User: Which surface of the target does this nanobody cover? The target is an excisionase from Actinomycetes.

Target: MAHALPPLATAAEVSAYLRTPLETLKYWRARRRGPAWVKVGAAVRYRREDVEQYLAANTQQPRSPQQSRRRNRAA

Starting nanobody: QVQLQESGGGLVQAGGSLRLSCAASGSISNIDVMGWYRQAPGKQREFVAISLTWFTRYAGSVKGRFTISRDNAKNTVYLQMNSLEPEDTAVYYCNVRSDDSSYWGQGTQVTVSA

In silico complex, binder last:
């Protein structure tokens, strides 16, 4: 896939990959949210697998018709 | 710090072409991402095109008509805009990202007349 992140990506690269503003990534890090990151010296880096794990954890499943809330209508 | 200078905007008739340039200067160590965004009057700034070392990405509305390229030796990104439409009228902004820093140009006006 031509769009795969490098194994160790910069915040700028992750920002482009996730289509998320760089300032949002900074904000998430400050709030301990978003993809996990590591420090290499003073630099922030993201491991590809941690970014993909974040995407997996935030994948929304389509709602099944059987999960419909119909219990209040029989009246 | 980092300075961005866009050029190449102007007035062009529908179907015409323009080439935008954005030169980055100042204290630049590594540029990871270079891109173009645009803002039409009364609208929010929107993505146009982005270039990384291993891929490029375009907004659907410009795909096939616009081509982004970069000259890393000159820290310059280009946007070749072909088959221009009135809907492409906007101020075009260059964006450069290096690590945790993002820099924006002042913008260059592109106006496409019918």
């Amino acid at each position: 896939m031509a769009h795969a992140l490098p194994p160790l990506a910069t915040a700028a690269e992750v920002s482009a990959y996730l289509r998320t503003p760089l300032e949002t990534l900074k904000y998430w890090r400050a709030r301990r949210r978003g993809p996990a990151w590591v420090k290499v010296g003073a630099a922030v880096r993201y491991r590809r697998e941690d970014v993909e794990q974040y995407l997996a954890a935030n994948t929304q499943q389509p709602r099944s018709p059987q999960q419909s809330r119909r219990r209040n209508r029989a009246a | 710090q980092v300075q961005l200078q866009e050029s190449g905007g102007g007035l062009v008739q529908a179907g015409g072409s323009l080439r935008l340039s954005c030169a980055a200067s100042g204290s630049i160590s590594n540029i990871d991402v270079m891109g173009w965004y645009r803002q039409a009057p009364g609208k929010q700034r929107e993505f146009v095109a982005i270039s990384l070392t291993w891929f490029t990405r375009y907004a659907g509305s410009v795909k096939g008509r616009f081509t982004i390229s970069r000259d890393n030796a000159k820290n310059t990104v280009y946007l070749q805009m072909n088959s221009l439409e009135p809907e492409d009228t906007a101020v075009y902004y260059c964006n450069v990202r290096s690590d945790d820093s993002s820099y924006w140009g002042q913008g260059t006006q592109v106006t496409v007349s019918a």

Advisor: It covers the target's N-terminal loop, the helix carrying A12, E13 and A16, and a basic patch formed by K26, R29 and R45. All structures and binding effects here are computed predictions, not measurements. Numbering is sequential along each chain and follows no antibody scheme.

User: Binder D100, in CDR3, forms a salt bridge with target R29, and both touches K26 and hydrogen-bonds to it through the backbone. What does D100E do?

Advisor: Predicted affinity is essentially unchanged, so the starting sequence remains the working design. E100 keeps the salt bridge and trades K26 for target V44. Retaining the charge probably makes the extra length tolerable.

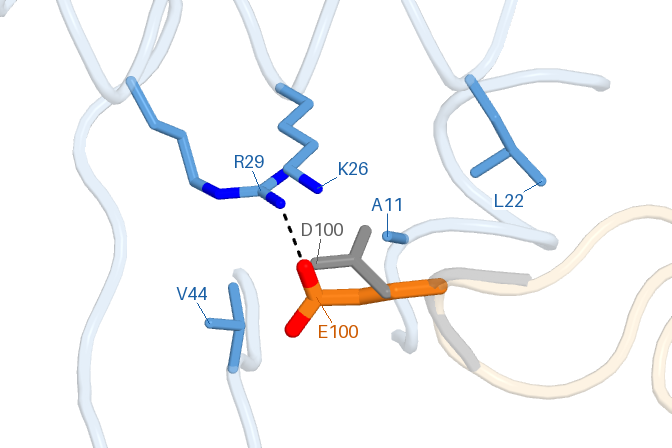
D100E near target K26, R29 and V44, with the old side chain gray, the new one orange and target residues blue. Here and below, any dashes link polar atoms that lie close in one sampled model; a bond that most other predictions lack is treated as absent in the text.

User: Binder V33 lies against target A12 and A16, and L52 against E13 and A16. What about V33P with L52Y?

Advisor: The pair is predicted to impair binding and is dropped. No reliable binding geometry emerges. Proline may distort the backbone, or tyrosine may crowd the helix.

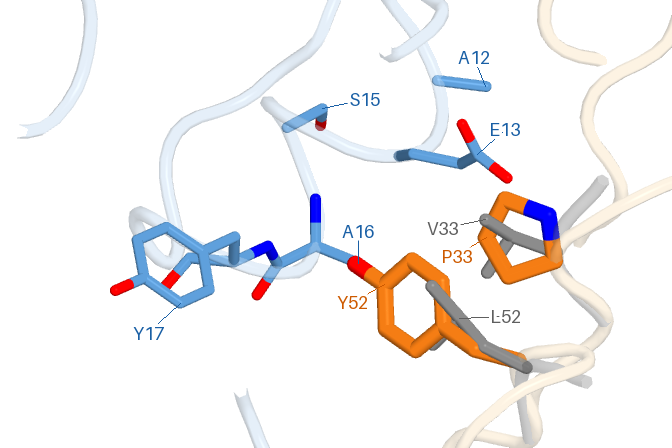
V33P and L52Y overlaid on the earlier pose, beside target A12, E13 and A16.

User: Binder D32, in CDR1, hydrogen-bonds to target T10 and touches A12 and E13, while F55 grazes A2 and H3. How do D32L and F55L fare?

Advisor: Predicted affinity decreases, and the working design stays. The variant's placement is uncertain, and neither mutation can be blamed separately.

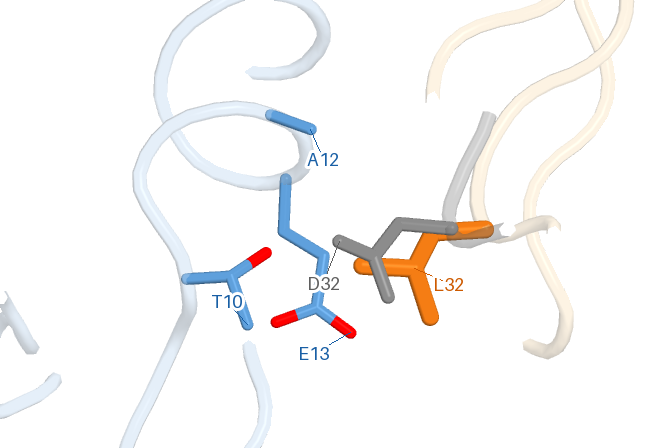
D32L beside target T10, A12 and E13.

User: Binder D99 shares a backbone hydrogen bond with target A12 and a salt bridge with R45, and S101 brushes L22. What follows from D99E with S101D?

Advisor: Predicted affinity increases, and this becomes the working design. Both new residues keep the old contacts, so those do not explain the gain. Longer reach toward R45 or extra negative charge near the basic patch could contribute.

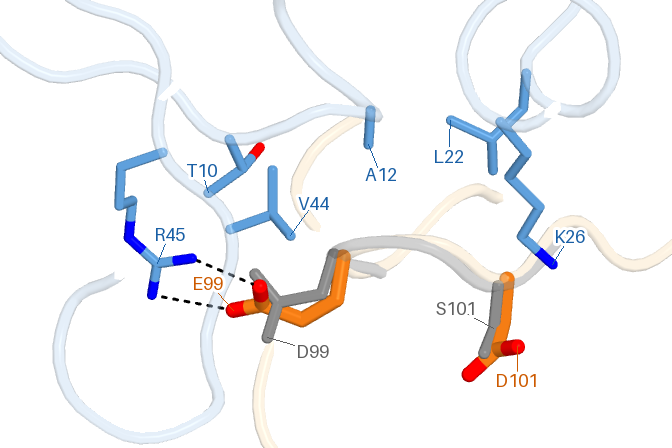
D99E and S101D with target A12, L22, K26 and R45.

User: Binder D101 only skims target L22. What happens with D101F?

Advisor: The variant is about level by the score, so D101 stays. Phenylalanine also just skims L22, suggesting that this position neither requires a charge nor rewards hydrophobic bulk.

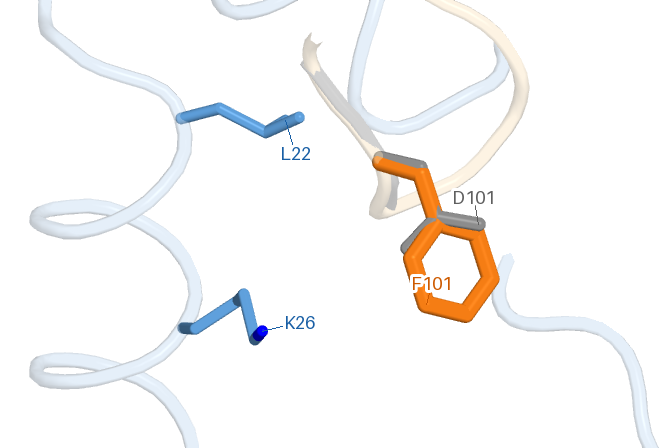
D101F near target L22 and K26.

User: And D32E with S98N? Binder D32 touches target T10 and A12 and sits near E13, while S98 grazes A12.

Advisor: Predicted affinity decreases sharply, and the pair is set aside. With no dependable model of the complex, the cause is unclear.

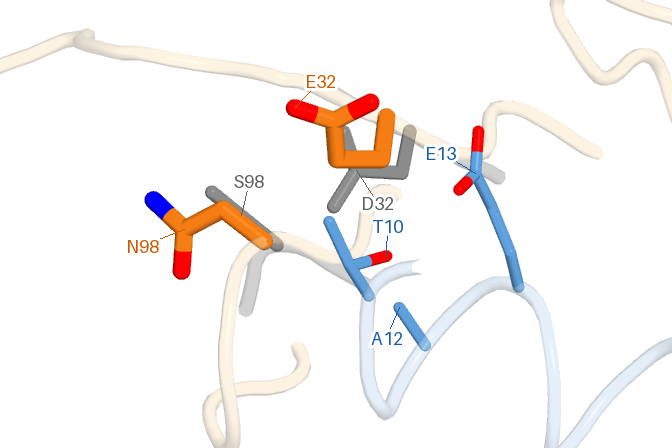
D32E and S98N beside target T10, A12 and E13.

User: Binder S98 lies at the edge of target A12, and D100 meets K26 and R29. What about S98T with D100N?

Advisor: This variant is far inferior by the score and is not kept. Its placement is unresolved. Asparagine lacks the charge for the R29 salt bridge, though branching at position 98 could also matter.

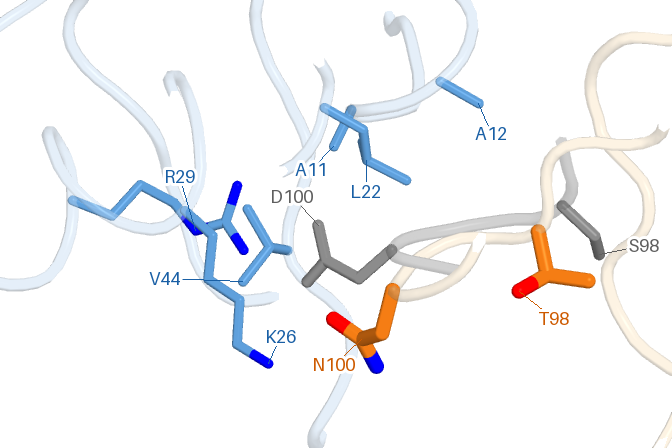
S98T and D100N with target A12, K26 and R29.

User: What if D101G removes the binder side chain that brushes target L22?

Advisor: That is predicted to impair binding severely, so D101 remains. No trustworthy pose results. Since serine, aspartate and phenylalanine are all accommodated here, glycine may make CDR3 too flexible to present its neighboring acids.

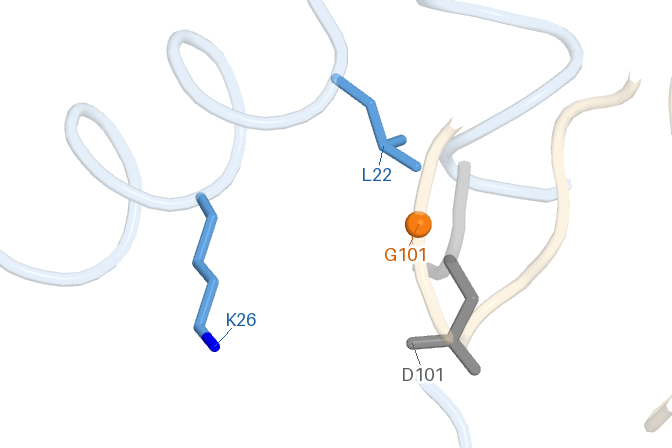
D101G near target L22 and K26.

User: Binder F55, in CDR2, has no consistent target contact in the working design. How does F55L do alone?

Advisor: It is predicted to improve binding and is carried forward. L55 lightly touches target A16, and neighboring binder W54 gains a hydrogen bond to target E13. The smaller side chain may let the tryptophan settle better. This casts suspicion on D32L in the earlier pair, although the background differs.

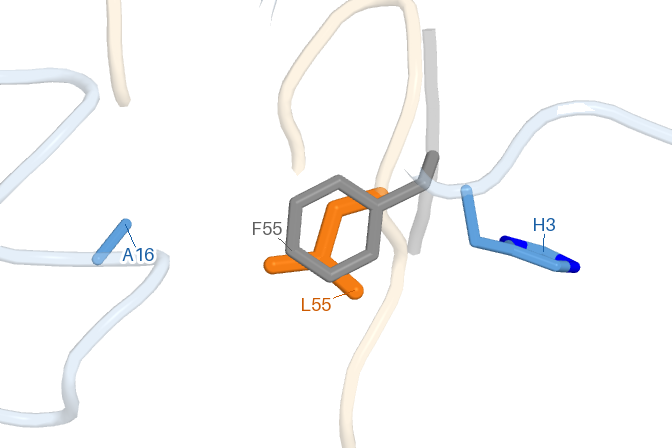
F55L with target H3 and A16.

User: Binder D32 still hydrogen-bonds to target T10, touches A12 and holds its charge near E13. What does D32E do alone?

Advisor: Predicted affinity increases, and E32 joins the working design. It rests against T10, A12 and E13, losing both the hydrogen bond and the close approach of like charges. The extra methylene probably relieves enough repulsion to outweigh the lost bond. S98N thus looks the likelier problem in the earlier pair, though that variant still had F55.

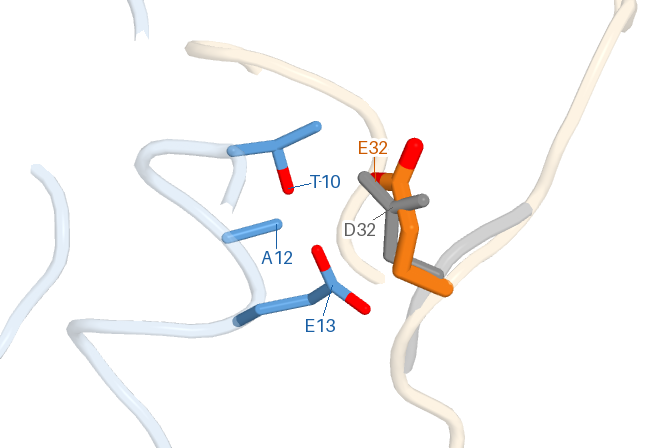
D32E against target T10, A12 and E13.

User: With binder E32 on those three residues and T53 making no lasting contact, what comes of E32D with T53S?

Advisor: It is inferior by the score and is discarded. D32 regains the T10 hydrogen bond and brings its charge back near E13, while S53 has no regular partner. That fits the repulsion idea, but T53S may contribute.

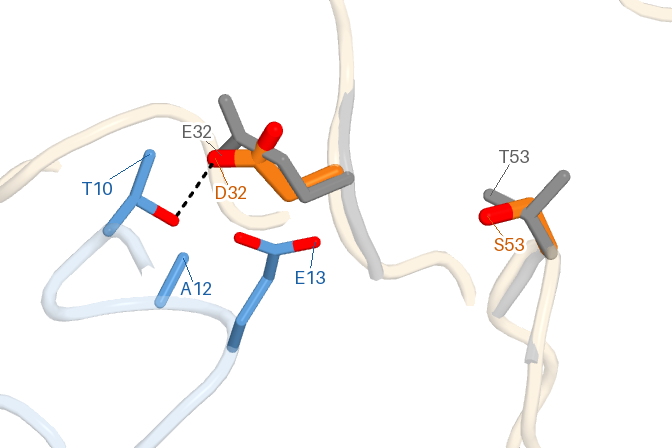
E32D and T53S with target T10, A12 and E13.

User: Binder D101 and S102 both graze target L22. How about D101S with S102K?

Advisor: Predicted affinity decreases steeply, and neither is retained. The complex is not reliably placed. Removing an acid and adding a lysine plausibly suits the target's basic patch poorly.

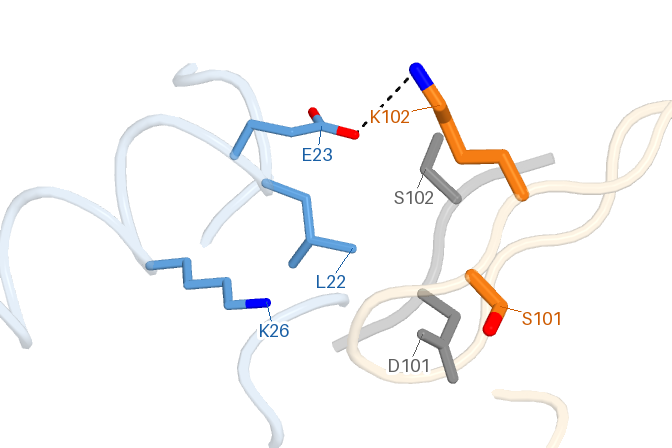
D101S and S102K near target L22, E23 and K26.

User: Binder W54 lies across target H3 through P6, E13 and Y17, hydrogen-bonding to E13, while S102 skims L22. What do W54S and S102M do?

Advisor: Together they are predicted to impair binding greatly, so the working design stands. No convincing pose appears. Serine cannot replace the broad surface of the indole ring, which is the likely cost, although the two mutations are not separated.

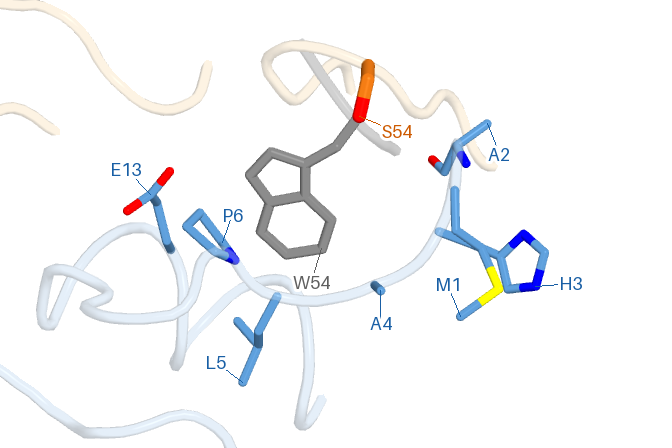
W54S overlaid on the earlier pose, with target H3, A4, L5, P6 and E13.

User: Binder L55 lightly touches target A2, H3, A16 and Y17, and D101 brushes L22. What about L55I with D101G?

Advisor: The variant is far inferior by the score and is dropped. Its geometry is uncertain. D101G causes a large predicted loss alone, so this says little about isoleucine.

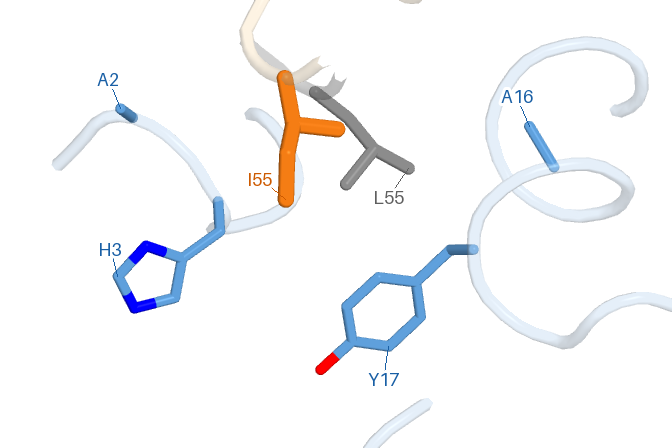
L55I superimposed on the earlier pose, near target A2, H3, A16 and Y17.

User: Binder S98 has only a glancing contact with target A12. What does S98I change?

Advisor: Predicted affinity decreases, so serine stays. I98 touches A12 just as lightly, and the contacts offer no explanation. Every variant with a larger residue here fares worse, hinting that the loop prefers a small one, but only this mutation is tested alone.

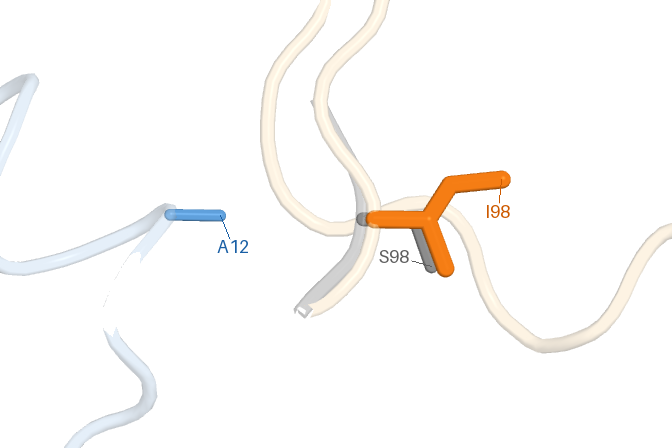
S98I beside target A12.

User: Binder D100 rests on target K26 and pairs with R29. How does D100K fare?

Advisor: It is predicted to impair binding heavily and is rejected. No reliable arrangement is found, but lysine would presumably repel both basic residues. Alongside the tolerated D100E, this points to a need for negative charge.

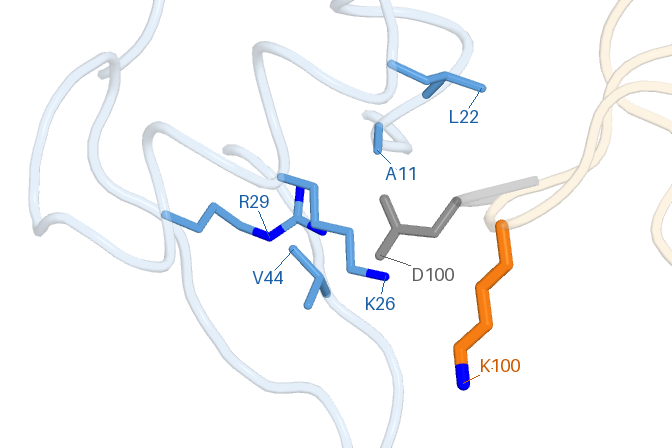
D100K with target K26, R29 and V44.

User: Binder R57 hydrogen-bonds to the backbone of target A16 and lies against the similarly charged R19. What happens with R57Y?

Advisor: Predicted affinity decreases markedly, and R57 is kept. Tyrosine finds no stable contact, and binder W54 loses its hydrogen bond to target E13. Arginine's hold on the end of the helix seems to outweigh any repulsion from R19.

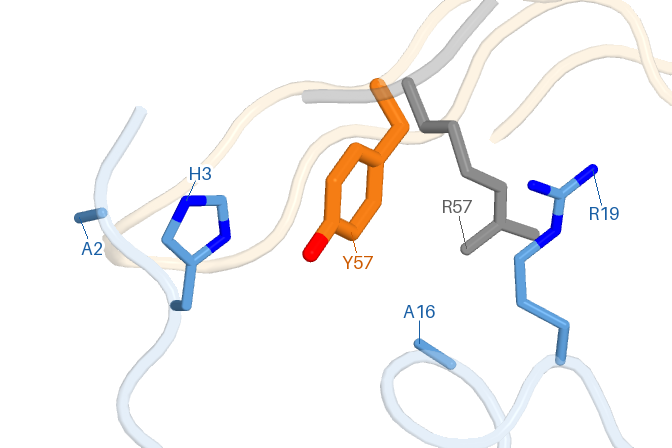
R57Y near target A16 and R19.

User: Binder E32 contacts target T10, A12 and E13, and D100 engages K26 and R29. What about E32F with D100H?

Advisor: By the score the pair is far inferior, and it is not adopted. Its pose is undetermined. A mostly neutral histidine would likely forfeit the salt bridge, and phenylalanine may add crowding.

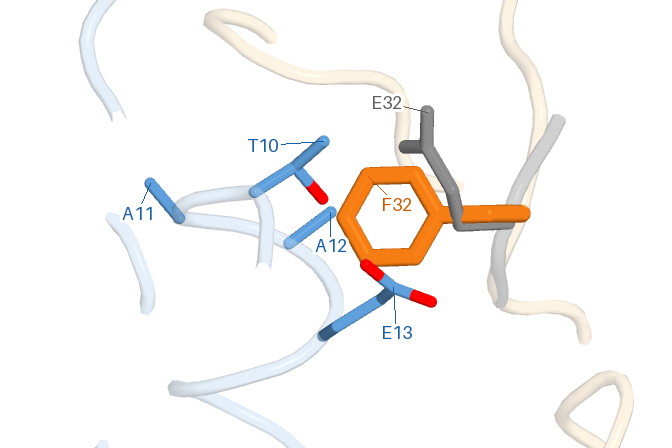
E32F overlaid on the earlier pose, beside target T10, A12 and E13.

User: Binder L55 sits loosely by target A2, H3, A16 and Y17. What does L55K do?

Advisor: Predicted affinity decreases greatly, so leucine remains. K55 rests against target H3 and hydrogen-bonds to it, but target E13 loses its packing with binder L52 and its hydrogen bond with W54. The new contact may pull CDR2 away from more valuable ones.

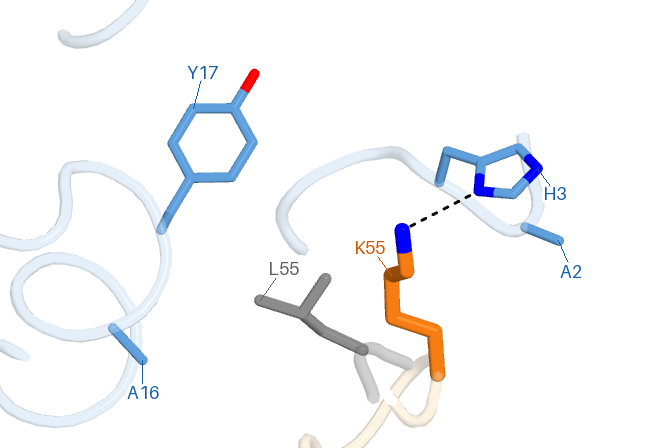
L55K with target A2, H3, A16 and Y17.

User: Which design is best overall, and what does this target want from a binder?

Advisor: The working design with D32E, F55L, D99E and S101D is best. It is far superior to the start by the score, with moderate confidence in its modelled interface.

Final nanobody: QVQLQESGGGLVQAGGSLRLSCAASGSISNIEVMGWYRQAPGKQREFVAISLTWLTRYAGSVKGRFTISRDNAKNTVYLQMNSLEPEDTAVYYCNVRSEDDSYWGQGTQVTVSA

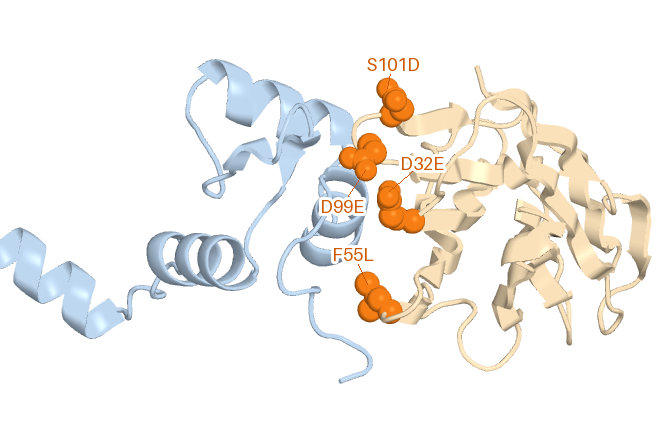
The whole final complex, with the target pale blue, the binder pale orange and the side chains that differ from the start as orange spheres.

The predictions favor aliphatic side chains at binder V33, I50 and L52 over the target's alanine-rich helix, and a broad aromatic W54 across the N-terminal loop and E13, with leucine beside it at 55. Binder R57 and R97 supply hydrogen bonds to target A16 and S15, respectively. Glutamate suits binder position 32, apparently by keeping its charge clear of target E13. In CDR3, acids at 99 and 100 pair with target R45 and R29.

They disfavor lysine at binder positions 55 and 100, tyrosine at 57, isoleucine at 98 and glycine at 101. Paired mutations also argue, less firmly, against shrinking W54 or making CDR3 less acidic. Even positions with little target contact deserve care, probably because they shape the loops that carry the interface.